# Mutational analysis of a minibinder against a DUF2190 protein

The target was a DUF2190 domain-containing protein from Haloferuviridae.

Target sequence: MSTTQGEHTFDTEVLVSGEEIRGYSAASQLTQGEPVGISGDYEVDASASGEGDFIGVALYDVASGEEVAIAGDDCEVRVEVSETITAGEELLPDGVGSFESVGTSAGSNGVAIAQEGAASGELVEAYIYAVQGSEA

Starting binder sequence: SDRRRLEEFLERPEIREVIREAAAEFRRENGRPPEDNQLMKAASRKVIARYYAENPGNDLSRGEIFLVIRRNWERIRRQ

This is the structural model for those sequences.
């Protein structure tokens, strides 16, 4: 699926819907469906555990130093999960390049809600509703 | 230093066994072998847990350890 954001066009297998898409430099290799946070000037890397630095989801695999499109709030995006997920579960970054259930992390608030079930390692459609600034 | 200690830990031969276990677990849960990036993440979760258990004074976060593993993945995978 080809998507245009400003003057950029990119292919993505994971963006389902949404317009809050911004370009950043990748601080390291990133994979599609991975949660990211800010790591420098217009630069992102894997999000830390929890909701505290999350700004969105990488929309395709990217090498370090290259531009990556990040889907933020109000986007429906297929995200990588690190455990079995049931539809309706709230998700948080797991700190190792994937999402996990709020219940597993013992976190207070999620950043996305799963729209379907999935096994560990799969992509699951999720609605992103909170980026950086969520309650701890 | 904590970074040097982690790098030495990642050189240990038992890391190969941890990667093998992660691959087997992924296959059991998903009915197929992992792609390399999936294996790297699954193995990282196990390596991090083992590192914390053996190094309780460690100041590195899960994310910091993960990024070291990702940066060195090809070398770690093939040792």
């Amino acid at each position: 699926m080809s998507t245009t954001q400003g003057e950029h066009t990119f292919d993505t297998e994971v963006l389902v819907s949404g317009e809050e898409i911004r370009g950043y430099s990748a601080a390291s290799q990133l994979t599609q469906g991975e949660p990211v946070g800010i790591s420098g000037d217009y630069e992102v890397d894997a999000s830390a555990s929890g909701e505290g630095d999350f700004i969105g989801v990488a929309l395709y695999d990217v090498a370090s130093g290259e531009e990556v499109a990040i889907a933020g709030d109000d986007c429906e995006v297929r995200v990588e999960v690190s455990e079995t997920i049931t539809a309706g579960e709230e998700l948080l970054p797991d700190g190792v390049g994937s999402f996990e259930s709020v219940g597993t992390s013992a976190g207070s608030n999620g950043v996305a809600i799963a729209q379907e079930g999935a096994a560990s390692g799969e992509l699951v459609e999720a609605y992103i509703y909170a980026v950086q600034g969520s309650e701890a | 230093s904590d970074r040097r200690r982690l790098e030495e830990f990642l050189e240990r031969p038992e890391i190969r066994e941890v990667i093998r276990e992660a691959a087997a677990e992924f296959r059991r849960e998903n009915g197929r072998p992992p792609e390399d990036n999936q294996l790297m993440k699954a193995a990282s979760r196990k390596v991090i847990a083992r590192y914390y258990a053996e190094n309780p004074g460690n100041d590195l976060s899960r994310g910091e350890i993960f990024l070291v593993i990702r940066r060195n993945w090809e070398r770690i995978r093939r040792q």

All structures and effects on binding were computed, not measured.

## Step 1: K41R

Arginine replaced Lys41 in binder helix 3. The lysine had formed salt bridges with target Glu34 and Glu80, hydrogen-bonded to Thr31 and the Gly97 backbone, and rested against Gly97. The result was a predicted loss, so the starting design remained the current lead. The variant could not be placed reliably on the target. Since the charge was conserved, the site may need lysine's compact ammonium group.

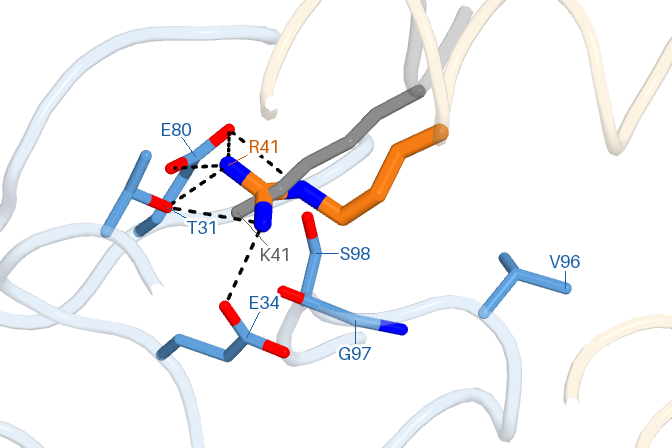
K41R, with the old side chain in gray, the new one in orange, and target Thr31, Glu34, Glu80 and Gly97 among the residues in blue. In every panel, a dashed line is a polar contact in that particular model; some don't hold up in repeat predictions, and the text doesn't count them.

## Step 2: F26Q/K41Y

Binder Phe26, in helix 2, had only grazed target Ser120 and Gly121, whereas Lys41 had bridged Glu34 and Glu80. Changing them to glutamine and tyrosine gave a predicted loss, with no dependable binding geometry. Removing the lysine's charge was a plausible cause, but the two mutations were not separated.

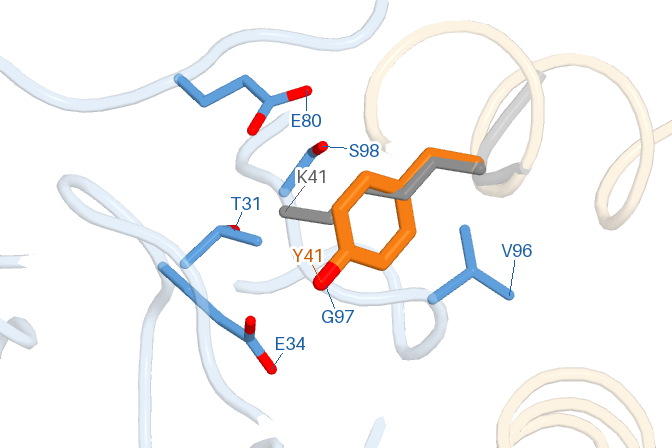
K41Y superimposed on the earlier design's pose, near target Thr31, Glu34 and Glu80.

## Step 3: R70H

Histidine was substituted for Arg70 in binder helix 4, which had lain against target Gln29, hydrogen-bonded to its backbone and formed a salt bridge with Glu34. A loss was predicted, and the new contacts were uncertain. Shorter and mostly neutral, histidine probably could not serve both partners.

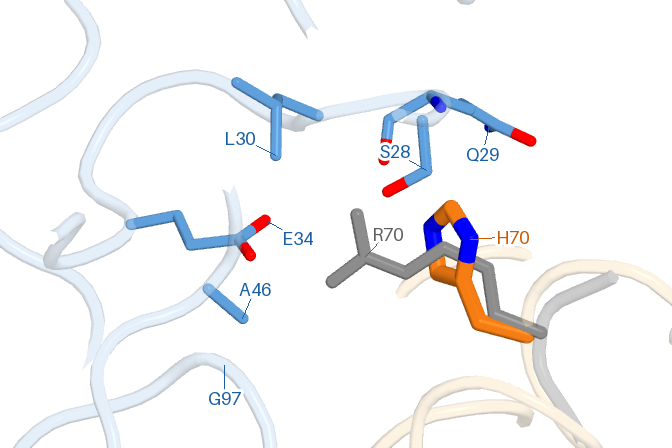
R70H overlaid on the earlier design's pose, beside target Gln29 and Glu34.

## Step 4: R45W

Binder Arg45, in helix 3, had packed against target Ser82 and Val96 while pairing with Asp94. Its mutation to tryptophan led to a predicted loss and left the binder's position unresolved. An indole offers packing surface, but presumably could not make up for the salt bridge.

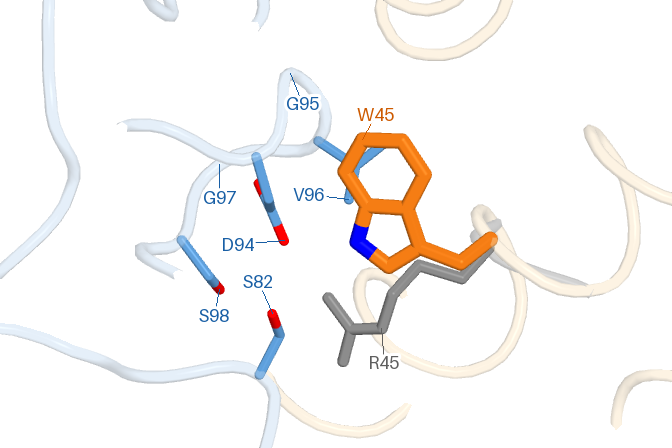
R45W placed on the earlier design's pose, with target Ser82, Asp94 and Val96.

## Step 5: K41F

Phenylalanine took the place of binder Lys41, the partner of target Thr31, Glu34, Glu80 and Gly97. Relative to the current lead, this was a predicted loss. No trustworthy complex emerged, consistent with a nonpolar ring being unable to satisfy a cluster of oxygen atoms.

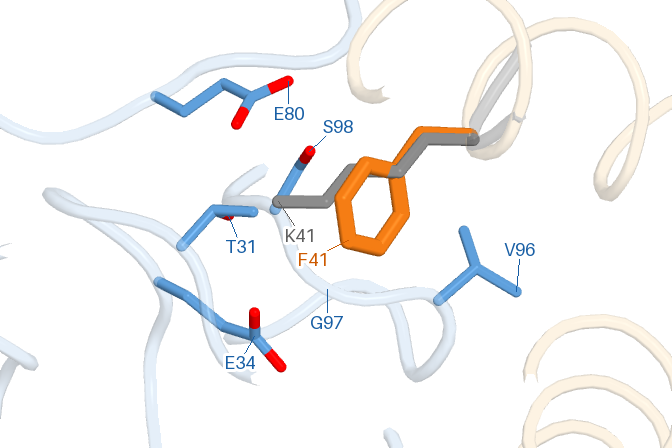
K41F superimposed on the earlier design's pose, among target Thr31, Glu34, Glu80 and Gly97.

## Step 6: R70N

Binder Arg70, which had linked the target's Gln29 backbone and Glu34, became asparagine. The mutation produced a predicted loss without a well-defined interface. Asparagine can donate hydrogen bonds, so polarity alone seemed insufficient without arginine's reach and charge.

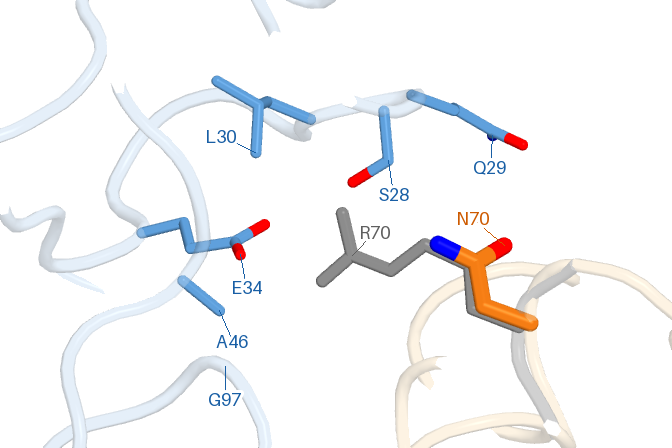
R70N overlaid on the earlier design's pose, near target Ser28, Gln29 and Glu34.

## Step 7: R70M

Methionine replaced binder Arg70 at its contact with target Gln29 and Glu34. A predicted loss followed, and the binding mode was unclear. Methionine retains much of arginine's length and flexibility, which suggested that the charged, hydrogen-bonding tip mattered.

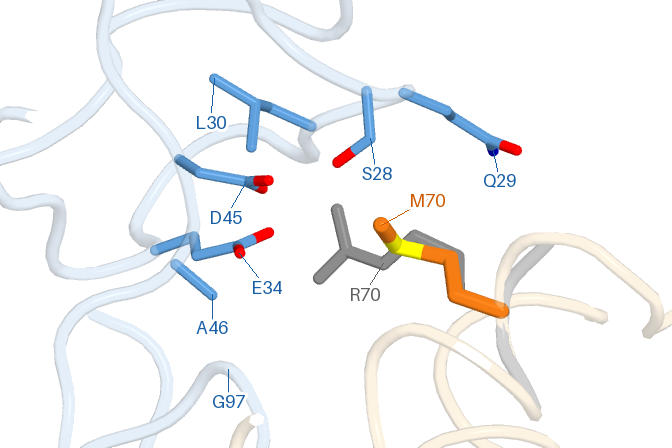
R70M placed on the earlier design's pose, with target Gln29, Glu34 and Asp45.

## Step 8: F66Y

This mutation added a hydroxyl to Phe66 in binder helix 4, whose ring had rested on target Ala46, Val96 and Gly97. It registered as a predicted loss, with no reliable contacts to examine. The largely nonpolar patch may have offered the hydroxyl neither room nor a suitable partner.

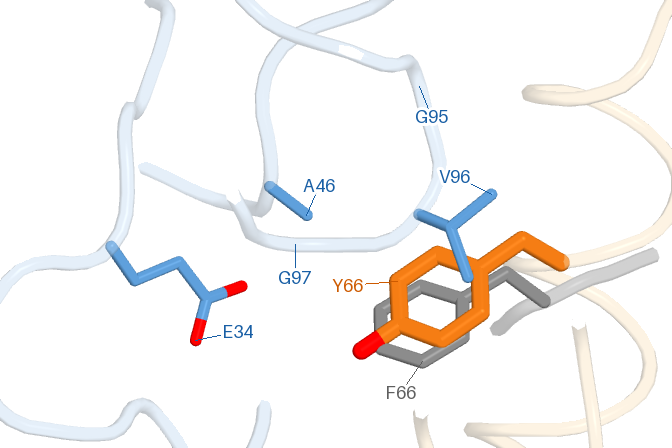
F66Y beside target Ala46, Val96 and Gly97.

## Step 9: Q38S/K41H

Serine replaced binder Gln38, which had hydrogen-bonded to the target's Gly121 backbone, and histidine replaced Lys41 between target Glu34 and Glu80. Together they gave a predicted loss and an uncertain placement. Both shorter side chains may have fallen short of their partners, although neither mutation was tested alone.

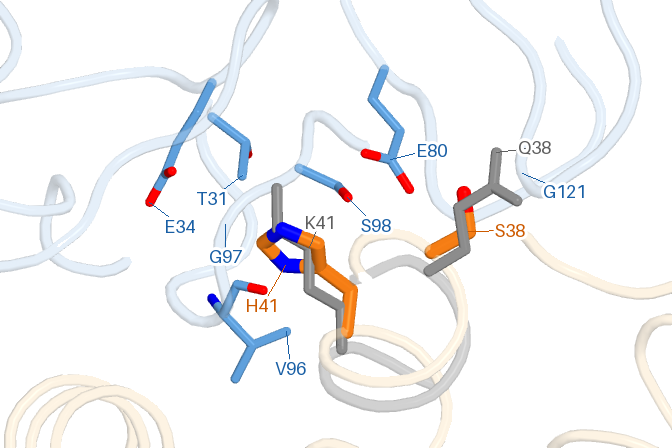
Q38S/K41H with target Thr31, Glu34, Glu80 and Gly121.

## Step 10: F66W

Binder Phe66, seated on target Ala46, Val96 and Gly97, was enlarged to tryptophan. The outcome was a predicted loss. The complex was not modelled with confidence, but the larger ring may have fitted the patch poorly despite remaining aromatic.

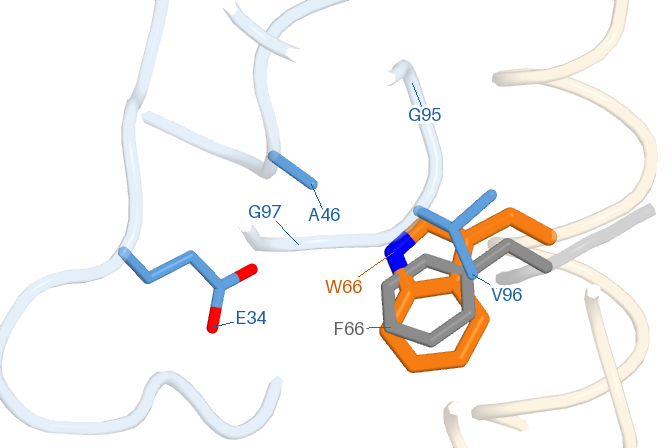
F66W near target Ala46, Val96 and Gly97.

## Step 11: F66L

Leucine was introduced at binder position 66, where phenylalanine had covered target Ala46, Val96 and Gly97. This brought a predicted loss and no settled orientation. Taken with tyrosine and tryptophan, it suggested that the patch favored the size and flat, nonpolar face of a phenyl ring.

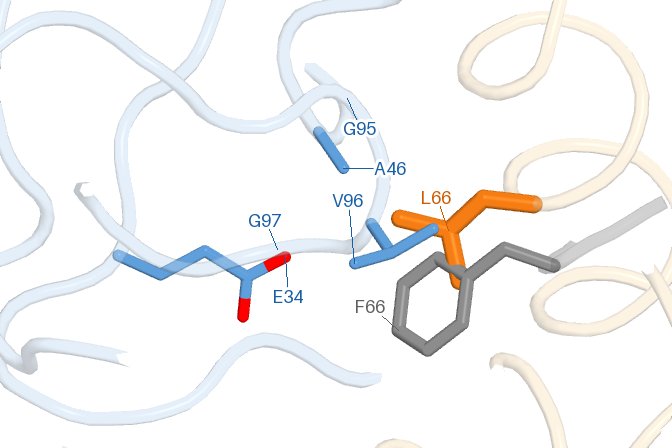
F66L with target Glu34, Ala46, Val96 and Gly97.

## Step 12: E29L/R70L

Leucines replaced binder Glu29, a helix 2 residue in marginal contact with target Ser120, and binder Arg70, which had engaged target Gln29 and Glu34. The pair showed a predicted loss, and its contacts could not be assigned. The other mutations at position 70 pointed to the missing arginine, though E29L may have contributed.

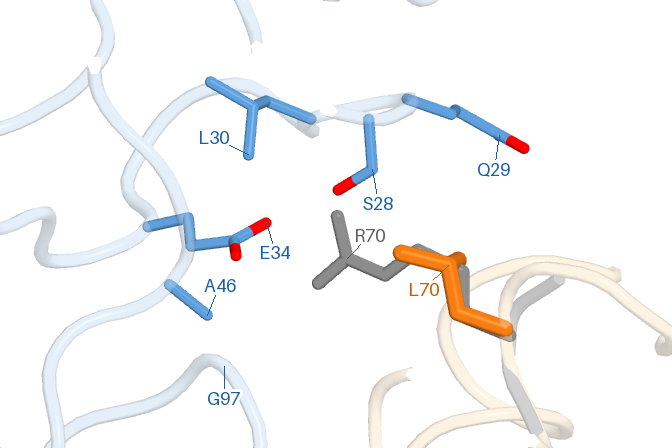
R70L superimposed on the earlier design's pose, beside target Gln29 and Glu34.

## Step 13: R62N/L67K

In binder helix 4, Arg62 became asparagine and Leu67 became lysine. The arginine had hydrogen-bonded to the backbone of target Asp94, and the leucine had leaned on target Asp45. The result was a large predicted gain, and this variant became the current lead.

Asn62 kept the Asp94 backbone bond, added a hydrogen bond to target Ser49 and packed against Gly95. Lys67 lay along target Asp45 and Ala46 and hydrogen-bonded to the Ala46 backbone. The compact amide probably fitted well between two target loops, while lysine likely suited the acidic surroundings better than leucine, although no salt bridge was seen. The gain could not be assigned to either mutation alone.

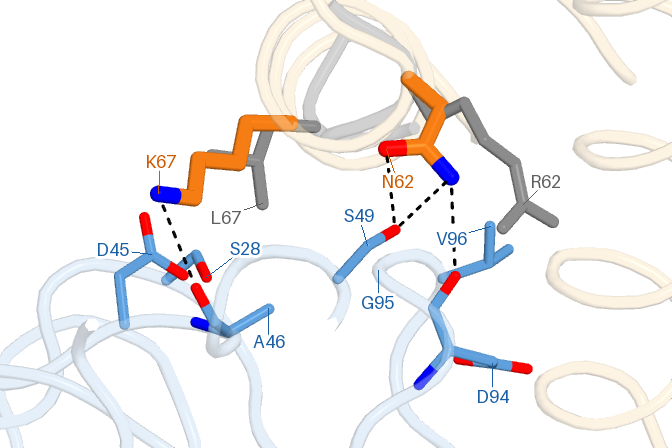
R62N/L67K with target Asp45, Ala46, Ser49, Asp94 and Gly95.

## Step 14: F66L

Leucine was substituted for binder Phe66 in the lead carrying R62N/L67K, at the ring's contact with target Ala46, Val96 and Gly97. The predicted loss was large, and the mutation was discarded. No credible bound arrangement remained, so the added contacts nearby apparently could not stand in for the phenyl ring.

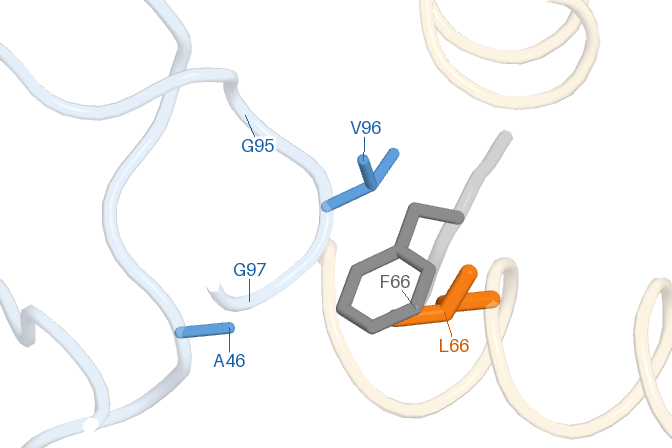
F66L beside target Ala46, Gly95, Val96 and Gly97.

## Step 15: E64D

Binder Glu64, a helix 4 residue with no persistent target contact, was shortened to aspartate. A predicted gain resulted, and the mutation joined the current lead. Asp64 made no consistent contact either. Elsewhere, binder Asn30 regained a hydrogen bond to the target's Ser120 backbone that had been present in the starting design. Any effect was probably indirect, as the local contacts did not explain it.

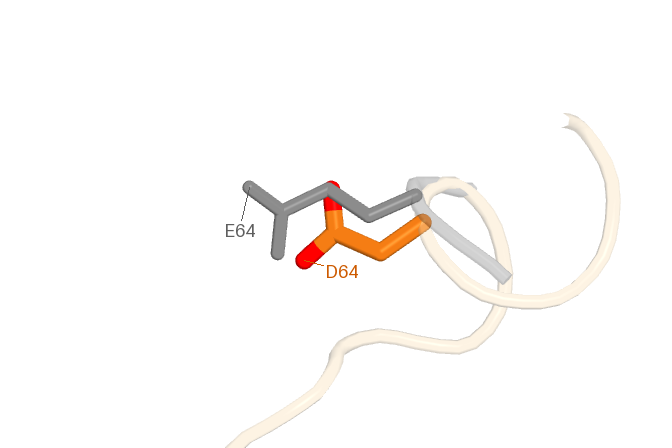
E64D, with no target residue near enough to be drawn.

## Step 16: G63D

Aspartate replaced Gly63 in binder helix 4, which had only brushed target Gly95. This yielded a predicted gain and was retained. Asp63 packed against target Ala48 and Gly95, binder Lys41 added packing against target Glu80, and binder Asn62 recovered its contact with Gly95. The side chain may have filled space that glycine left empty or made the helix less flexible. It formed no salt bridge, leaving the role of its charge unclear.

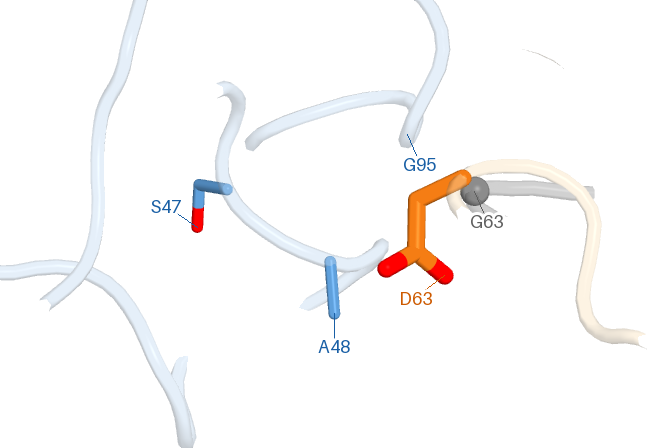
G63D near target Ser47, Ala48 and Gly95.

## Final design: R62N/G63D/E64D/L67K

The best design carried four mutations, all in helix 4, and showed a large predicted gain over the start, with a confidently modelled interface.

Final binder sequence: SDRRRLEEFLERPEIREVIREAAAEFRRENGRPPEDNQLMKAASRKVIARYYAENPGNDLSNDDIFKVIRRNWERIRRQ

In this complex, binder Arg45 also hydrogen-bonded to target Ser98, and binder Arg70 added a hydrogen bond to target Ser28 and a salt bridge with Asp45. Binder Asn30 was no longer among the steady contacts.

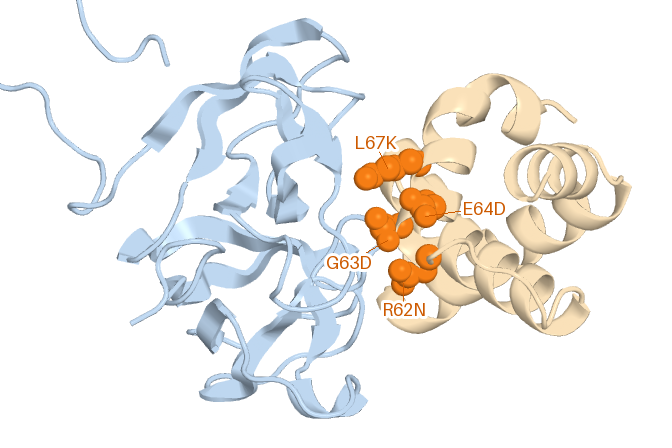
The whole final complex, with the target in pale blue, the binder in pale orange and side chains that differ from the start as orange spheres.

## What the predictions favored

The predictions favored a binder that met this acidic, loop-rich surface with positive side chains and a phenyl ring. Lysine at position 41 bridged target Glu34 and Glu80, arginine at 45 paired with Asp94, and arginine at 70 reached Glu34 and Asp45. Phenylalanine at 66 covered target Ala46, Val96 and Gly97. Binder Asn37 and Gln38 supported these contacts at target Thr31 and Gly121, respectively.

Around that core, the predictions favored side chains that added packing or hydrogen bonds near target residues 45–49 and 94–95: asparagine at 62 together with lysine at 67, and aspartate over glycine at 63. Aspartate was also preferred at 64, for no evident reason.

They argued against removing the positive charge at binder positions 41, 45 or 70, and even against conservative exchanges such as K41R or tyrosine, tryptophan or leucine at 66. At positions 41 and 66, side-chain shape appeared to matter as well as chemical class.